Student: The target is a bacterial CSD domain-containing protein: MKGTVELFNEAKGFGFIKPDEGEKHLIVQRGNIIAPSHSLIEGQRVEFEIIQGEKGLEAVKVNIL

The starting nanobody, numbered sequentially along its chain, is: QVQLQESGGGLVQPGGSLTLSCAASGYTPGIFRMGWFRQAPGKENEGVAAIYIRSGKTTYADSVKGRFTISRDNAKDTVYLRMNSLKPEDTAIYYCASKVYDESLFEINDYWGQGTQVTVSS

Here is the predicted structure of the unmutated complex.
């Protein structure tokens, strides 16, 4: 699934992704980012999988496109 | 709470230019994205342009790419939409919108302005 990074709090290691379809936003945690920096920039295009997490829907296996 | 106030709408001839402003007030530190939507009579809302506050990254609808530019004032919580080469199909009510992260509630909320009319007609 593809989407756009809405925000990423570098200090706290989490952010939100807006999927292209269906969902308002997904939580993304640093540990689920597949990139050398383990970080995201607001407005980046990403590809990911969705799982049900404790604080709502989460994006995992997040790749920067 | 965030309040958004649009200004700068009006009547303009085809090929003309217009700049819209949107001033944000209230809990502005939580704003992470601002942008513009438009609604023409009989049509659904269309996202026009947006800017991410921290990165400065912008997005545009295909229909306005190359003609419209979104920017923001670094010293103020204000975004602008510079509209060039205006066409009759750009006629719409233009709404400012913001996305706000509320850390205490762990929520993302949307706030909307009241809209400003842009009419492109000879």
């Amino acid at each position: 699934m593809k989407g756009t990074v809405e925000l990423f709090n570098e200090a706290k290691g989490f952010g939100f992704i807006k999927p292209d379809e269906g969902e308002k936003h997904l939580i993304v945690q640093r540990g689920n980012i597949i990139a050398p920096s383990h970080s995201l920039i607001e407005g980046q295009r990403v590809e990911f999988e969705i799982i049900q997490g404790e604080k709502g829907l989460e994006a995992v296996k997040v790749n920067i496109l | 709470q965030v309040q958004l106030q649009e200004s700068g709408g009006g009547l303009v001839q085809p090929g003309g230019s217009l700049t819209l402003s949107c001033a944000a007030s209230g809990y502005t530190p939580g704003i992470f994205r601002m942008g513009w939507f438009r609604q023409a009579p009989g049509k659904e809302n269309e996202g026009v342009a947006a800017i991410y506050i921290r990165s400065g990254k912008t997005t545009y609808a295909d229909s306005v790419k190359g003609r419209f530019t979104i920017s923001r004032d670094n010293a103020k919580d204000t975004v602008y939409l510079r509209m060039n080469s205006l066409k009759p199909e750009d006629t719409a009510i233009y709404y400012c919108a913001s996305k706000v992260y509320d850390e205490s509630l762990f929520e993302i909320n949307d706030y909307w302005g009241q809209g400003t009319q842009v009419t492109v007609s000879s």

Which site are we considering?

Tutor: It comprises the target's strand residues V5, E6, L7, F8, N9, F14, F16, K18, I27, Q29 and G43, and loop residues K12, H25, E42 and K55. All structures and outcomes here are computed, not measured. Each trial is compared with the parent sequence, the best design so far. The starting nanobody has no reliable pose, so its contacts are unknown.

Student: Does Y52L, in the binder's CDR2, bring about stronger binding?

Tutor: No, predicted binding weakens. Leucine removes the ring and hydroxyl, but without a dependable pose their role is unclear.

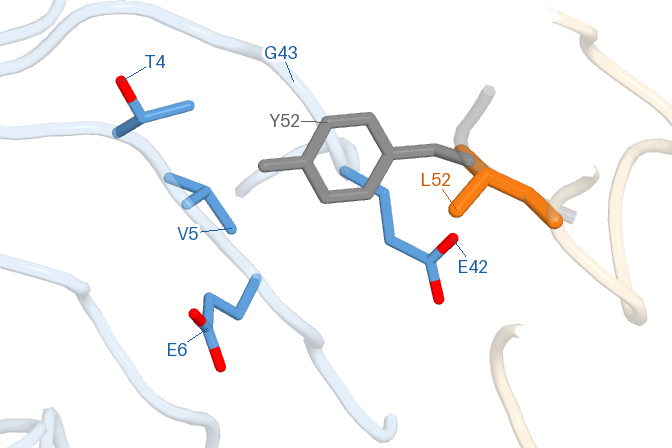
Y52L near target E6, E42 and G43, with the old side chain gray, the new one orange and target residues blue. Throughout, dashed lines are the polar contacts of just the one model drawn; some don't hold up in repeat predictions, and the text doesn't count them.

Student: F32 in CDR1 has no known partner either. What does F32L do to affinity?

Tutor: Predicted affinity decreases. Leucine keeps the hydrophobic character without the ring, and the pose stays uncertain.

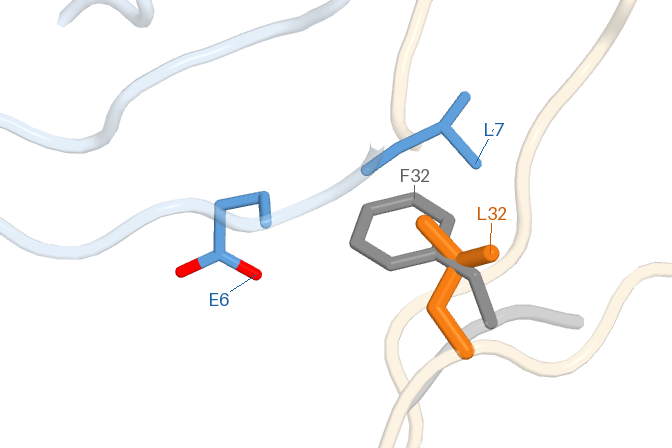
F32L beside target E6 and L7.

Student: Back at the unplaced tyrosine, does Y52I damage binding?

Tutor: It does; modelled binding suffers. As with leucine, an aliphatic side chain yields no clear pose.

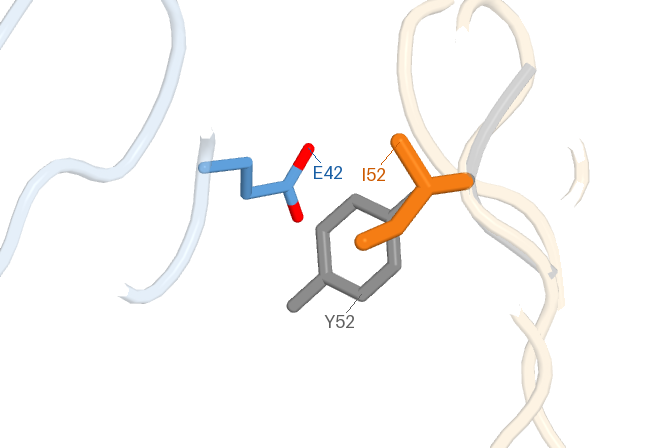
Y52I near target E42, with the old binder laid onto the new pose.

Student: Does making position 32 polar, with F32N, strengthen binding?

Tutor: No, binding is predicted to weaken, and there are no trustworthy contacts to explain it.

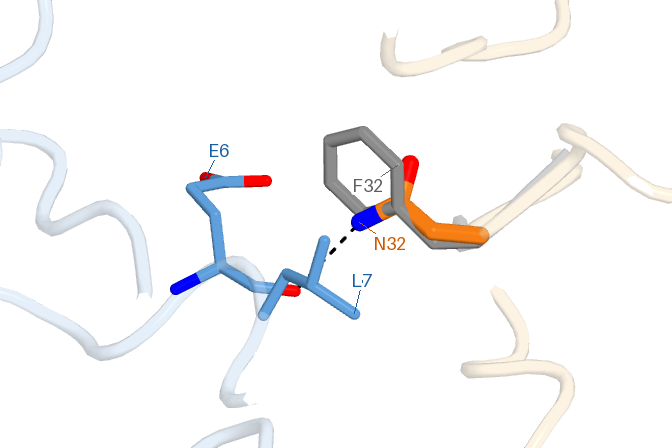
F32N beside target E6 and L7.

Student: How does E103A, removing a CDR3 charge with no established partner, affect affinity?

Tutor: It has no discernible effect on predicted affinity. The pose remains unresolved, and E103 stays.

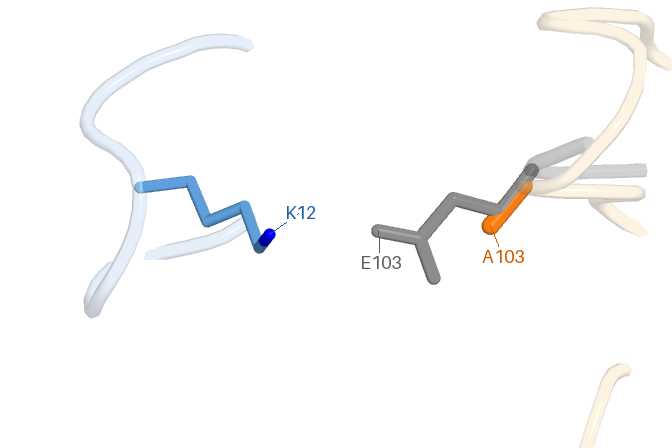
E103A beside target K12.

Student: Does enlarging the ring at position 32, with F32W, harm binding?

Tutor: It does in the prediction, again without a settled pose. Smaller, polar and larger replacements all trail phenylalanine, perhaps because its shape suits the loop.

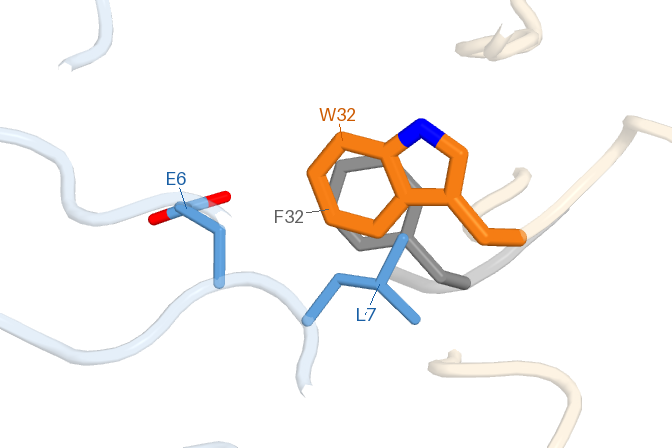
F32W beside target E6 and L7.

Student: S55 in CDR2 also lacks known contacts. Does S55G give stronger binding?

Tutor: No, computed binding weakens. Glycine drops a hydroxyl and may loosen the loop, but no firm pose supports either explanation.

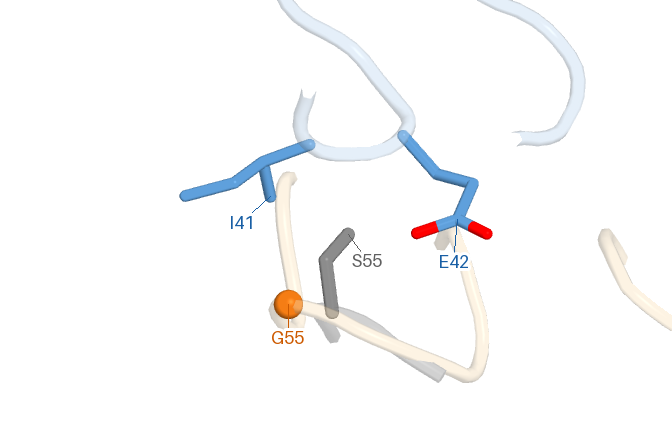
S55G beside target I41 and E42.

Student: What is the effect of Y52F, removing only that tyrosine's hydroxyl?

Tutor: Predicted affinity is about the same, and the pose is still uncertain. The ring may matter more than the hydroxyl in this background. Y52 stays.

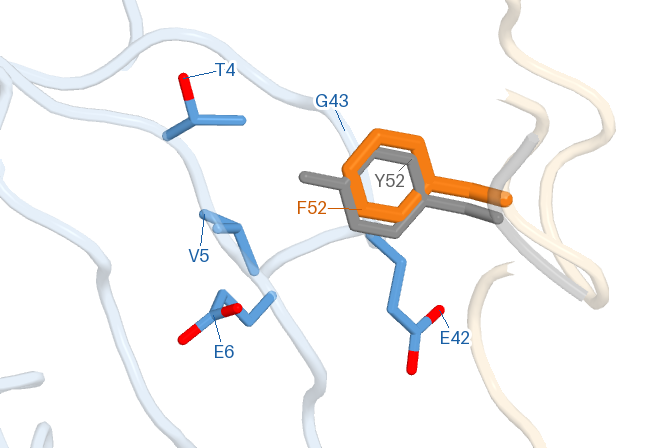
Y52F near target E6, E42 and G43.

Student: Does F32D+Y52R+S55N, at three of those unplaced positions, damage binding?

Tutor: It does; modelled binding suffers. Two aromatics become charged, but with simultaneous changes and no reliable pose, none can be singled out.

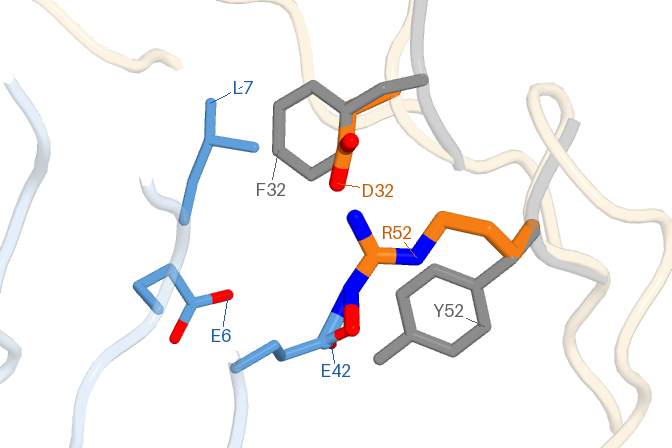
F32D and Y52R near target E6, L7 and E42, with the old binder laid onto the new pose.

Student: R33L+Y52H+Y101T changes a residue in each CDR, none with known contacts. Is binding stronger?

Tutor: No, it is expected to weaken. No clear pose emerges, so the cause is unresolved.

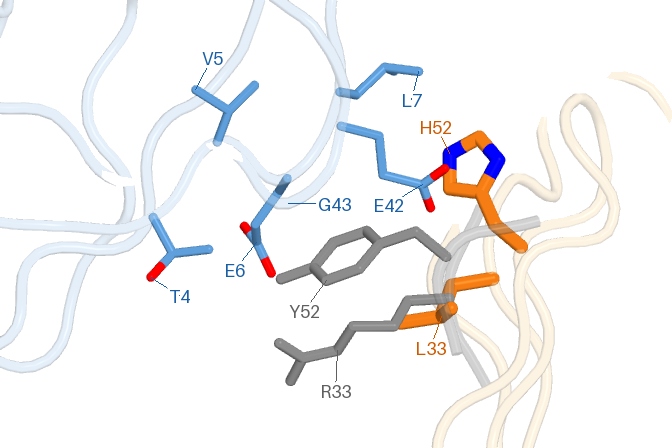
R33L and Y52H near target E6, L7 and E42.

Student: How does F106V, shrinking an unplaced CDR3 residue, affect affinity?

Tutor: Predicted affinity decreases. Valine may be too short, though the pose is too uncertain to tell. The starting design is still the parent sequence.

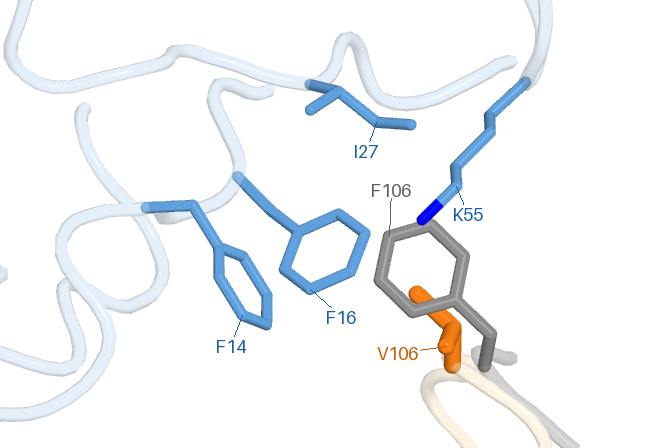
F106V near target F14, F16, I27 and K55.

Student: R33 in CDR1 has no established partner. Does R33K harm binding?

Tutor: It doesn't; predicted binding improves, and a credible pose appears, with K33 forming a salt bridge to target E6. Arginine is positive too, so lysine's slimmer tip probably fits better. R33K joins the parent sequence.

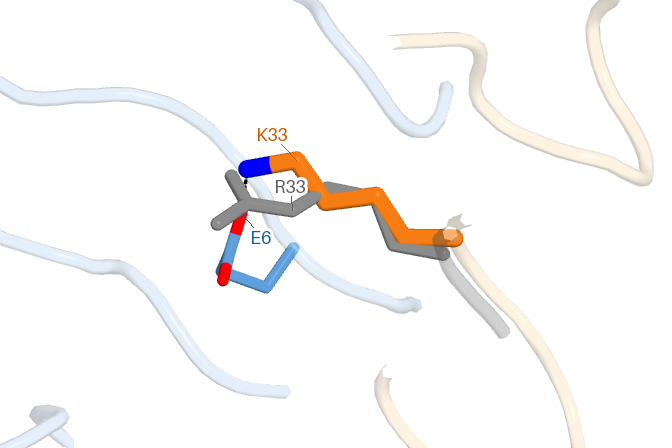
R33K beside target E6.

Student: L105 in CDR3 makes no consistent contact with the target. Does L105T strengthen binding?

Tutor: No, modelled binding weakens. Threonine makes no lasting contact either, while binder R54 loses its hydrogen bond to the backbone of target F8. The effect seems indirect, and L105 stays.

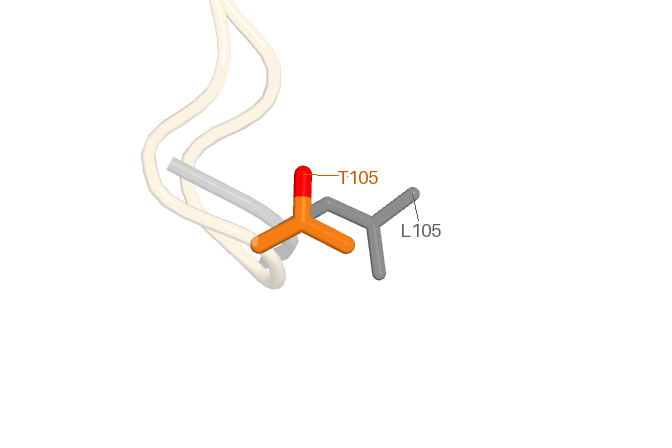
L105T, with no target residue close enough to be drawn.

Student: Binder Y52 lies against target T4, E6, E42 and G43, hydrogen-bonding to E6. R54 hydrogen-bonds to the target's F8 backbone and forms a salt bridge with E42, whose backbone accepts a hydrogen bond from S55. What does Y52N+R54K+S55Y do to affinity?

Tutor: Predicted affinity falls sharply, and the pose is no longer reliable. Lysine has fewer hydrogen-bond donors than arginine, and tyrosine may crowd serine's place, but the three effects cannot be separated. None is kept.

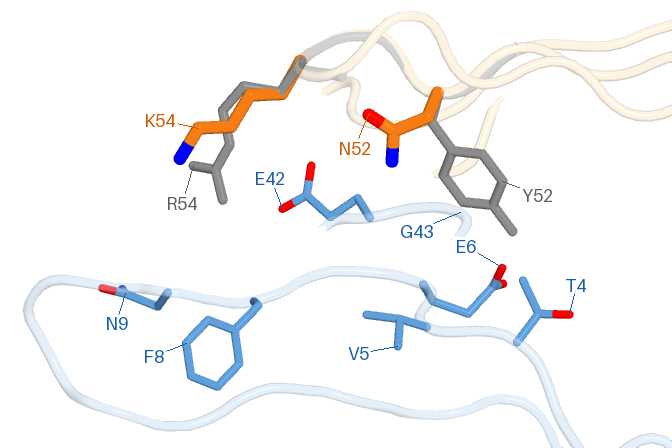
Y52N and R54K near target E6, F8 and E42, with the variant laid onto the earlier design's pose.

Student: Y52 still has those contacts, K57 in CDR2 rests on target G43, and L105 has no regular partner. Does Y52L+K57I+L105T damage binding?

Tutor: It doesn't; computed binding improves, and all three enter the parent sequence. L52 packs against target E6 and E42, I57 against E42, and T105 just grazes target K55.

Elsewhere, binder F32 trades target E6 for H25, and K33 gains packing on E6. S55 now hydrogen-bonds to E42 through its own backbone, replacing its earlier bond to E42's backbone, and R54 loses its salt bridge. The aliphatic side chains may suit the glutamates' carbon stems. Yet Y52L alone scored worse in the starting design, as did L105T in this trial's parent, and K57I has no separate trial, so the credit belongs to the combination.

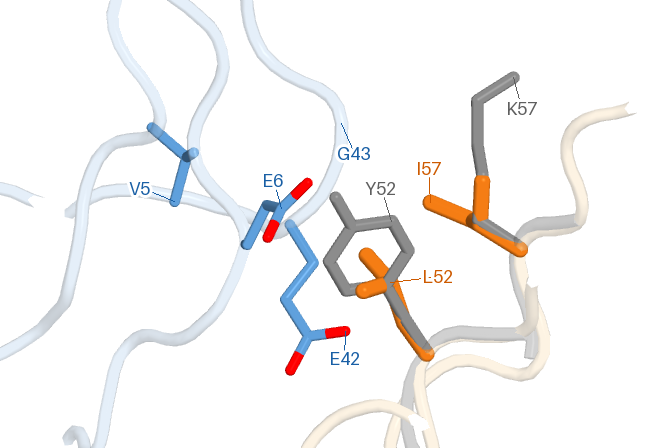
Y52L and K57I near target E6, E42 and G43, with the old binder laid onto the new pose.

Student: Now L52 touches target E6 and E42, R54 rests on L7 and hydrogen-bonds to F8's backbone, and S55 packs on and hydrogen-bonds to E42. Does L52W+R54F+S55I bring about stronger binding?

Tutor: No, predicted binding weakens greatly, with no dependable pose left. The substitutions add hydrophobic bulk and remove side-chain donors facing acidic and backbone oxygens. That is a plausible cause, though none is isolated. The parent sequence stands.

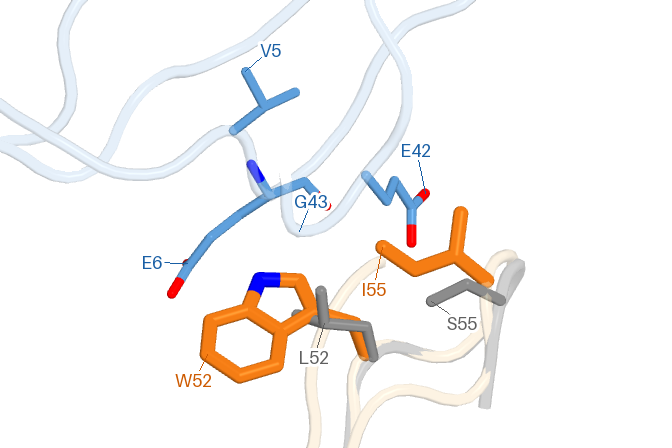
L52W and S55I near target E6, E42 and G43, with the variant laid onto the earlier design's pose.

Student: Binder F106 sits against target F14, I27 and K55. How does F106M affect affinity?

Tutor: Predicted affinity increases, and the substitution is kept. Methionine touches the same three residues. Binder Y101 gains a hydrogen bond to target N9, while E103 loses its salt bridge to target K12. A long, flexible side chain may settle into this patch better than a rigid ring, with reach that valine lacks.

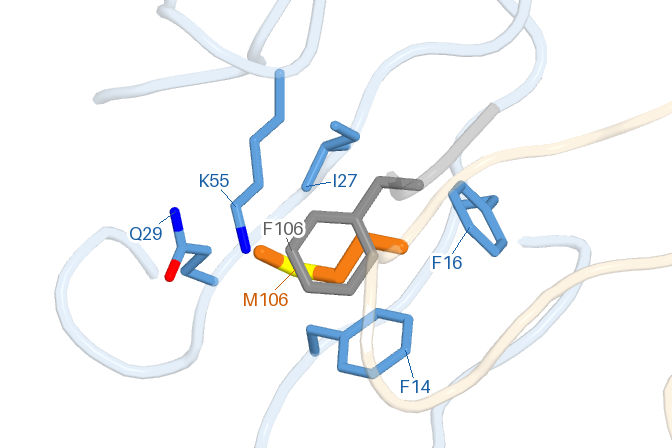
F106M near target F14, F16, I27, Q29 and K55.

Student: Which design is best overall?

Tutor: It carries R33K+Y52L+K57I+L105T+F106M and is predicted to bind far better than the start, with moderate confidence in its interface: QVQLQESGGGLVQPGGSLTLSCAASGYTPGIFKMGWFRQAPGKENEGVAAILIRSGITTYADSVKGRFTISRDNAKDTVYLRMNSLKPEDTAIYYCASKVYDESTMEINDYWGQGTQVTVSS

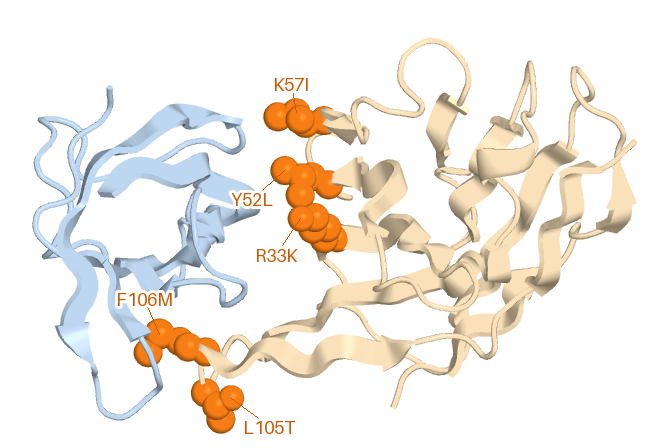
The final complex, with the target pale blue, the binder pale orange and side chains differing from the start as orange spheres.

Student: What does this target want from a binder?

Tutor: The predictions favor matching two surfaces. At the acidic one, they favor lysine at binder position 33 to pair with target E6. Binder R54 bonds to F8's backbone and, in the final model, again forms a salt bridge with E42, while the small S55 hydrogen-bonds to E42. Aliphatic L52 and I57 pack alongside, though they are supported only in combination with T105.

At the largely hydrophobic surface, they favor flexible methionine at binder 106 against target F14, I27 and K55. Binder Y101 covers L7, F14 and F16 and hydrogen-bonds to N9, and F32 touches L7. Binder I108 meets F16 and H25, and K99 meets H25, although neither is varied here.

The predictions argue against replacing F32, shortening 106 to valine, or remodelling 52, 54 and 55 together in ways that add bulk and strip hydrogen-bond donors. Results from a design without a reliable pose deserve caution, since a substitution that loses there can belong to a better combination.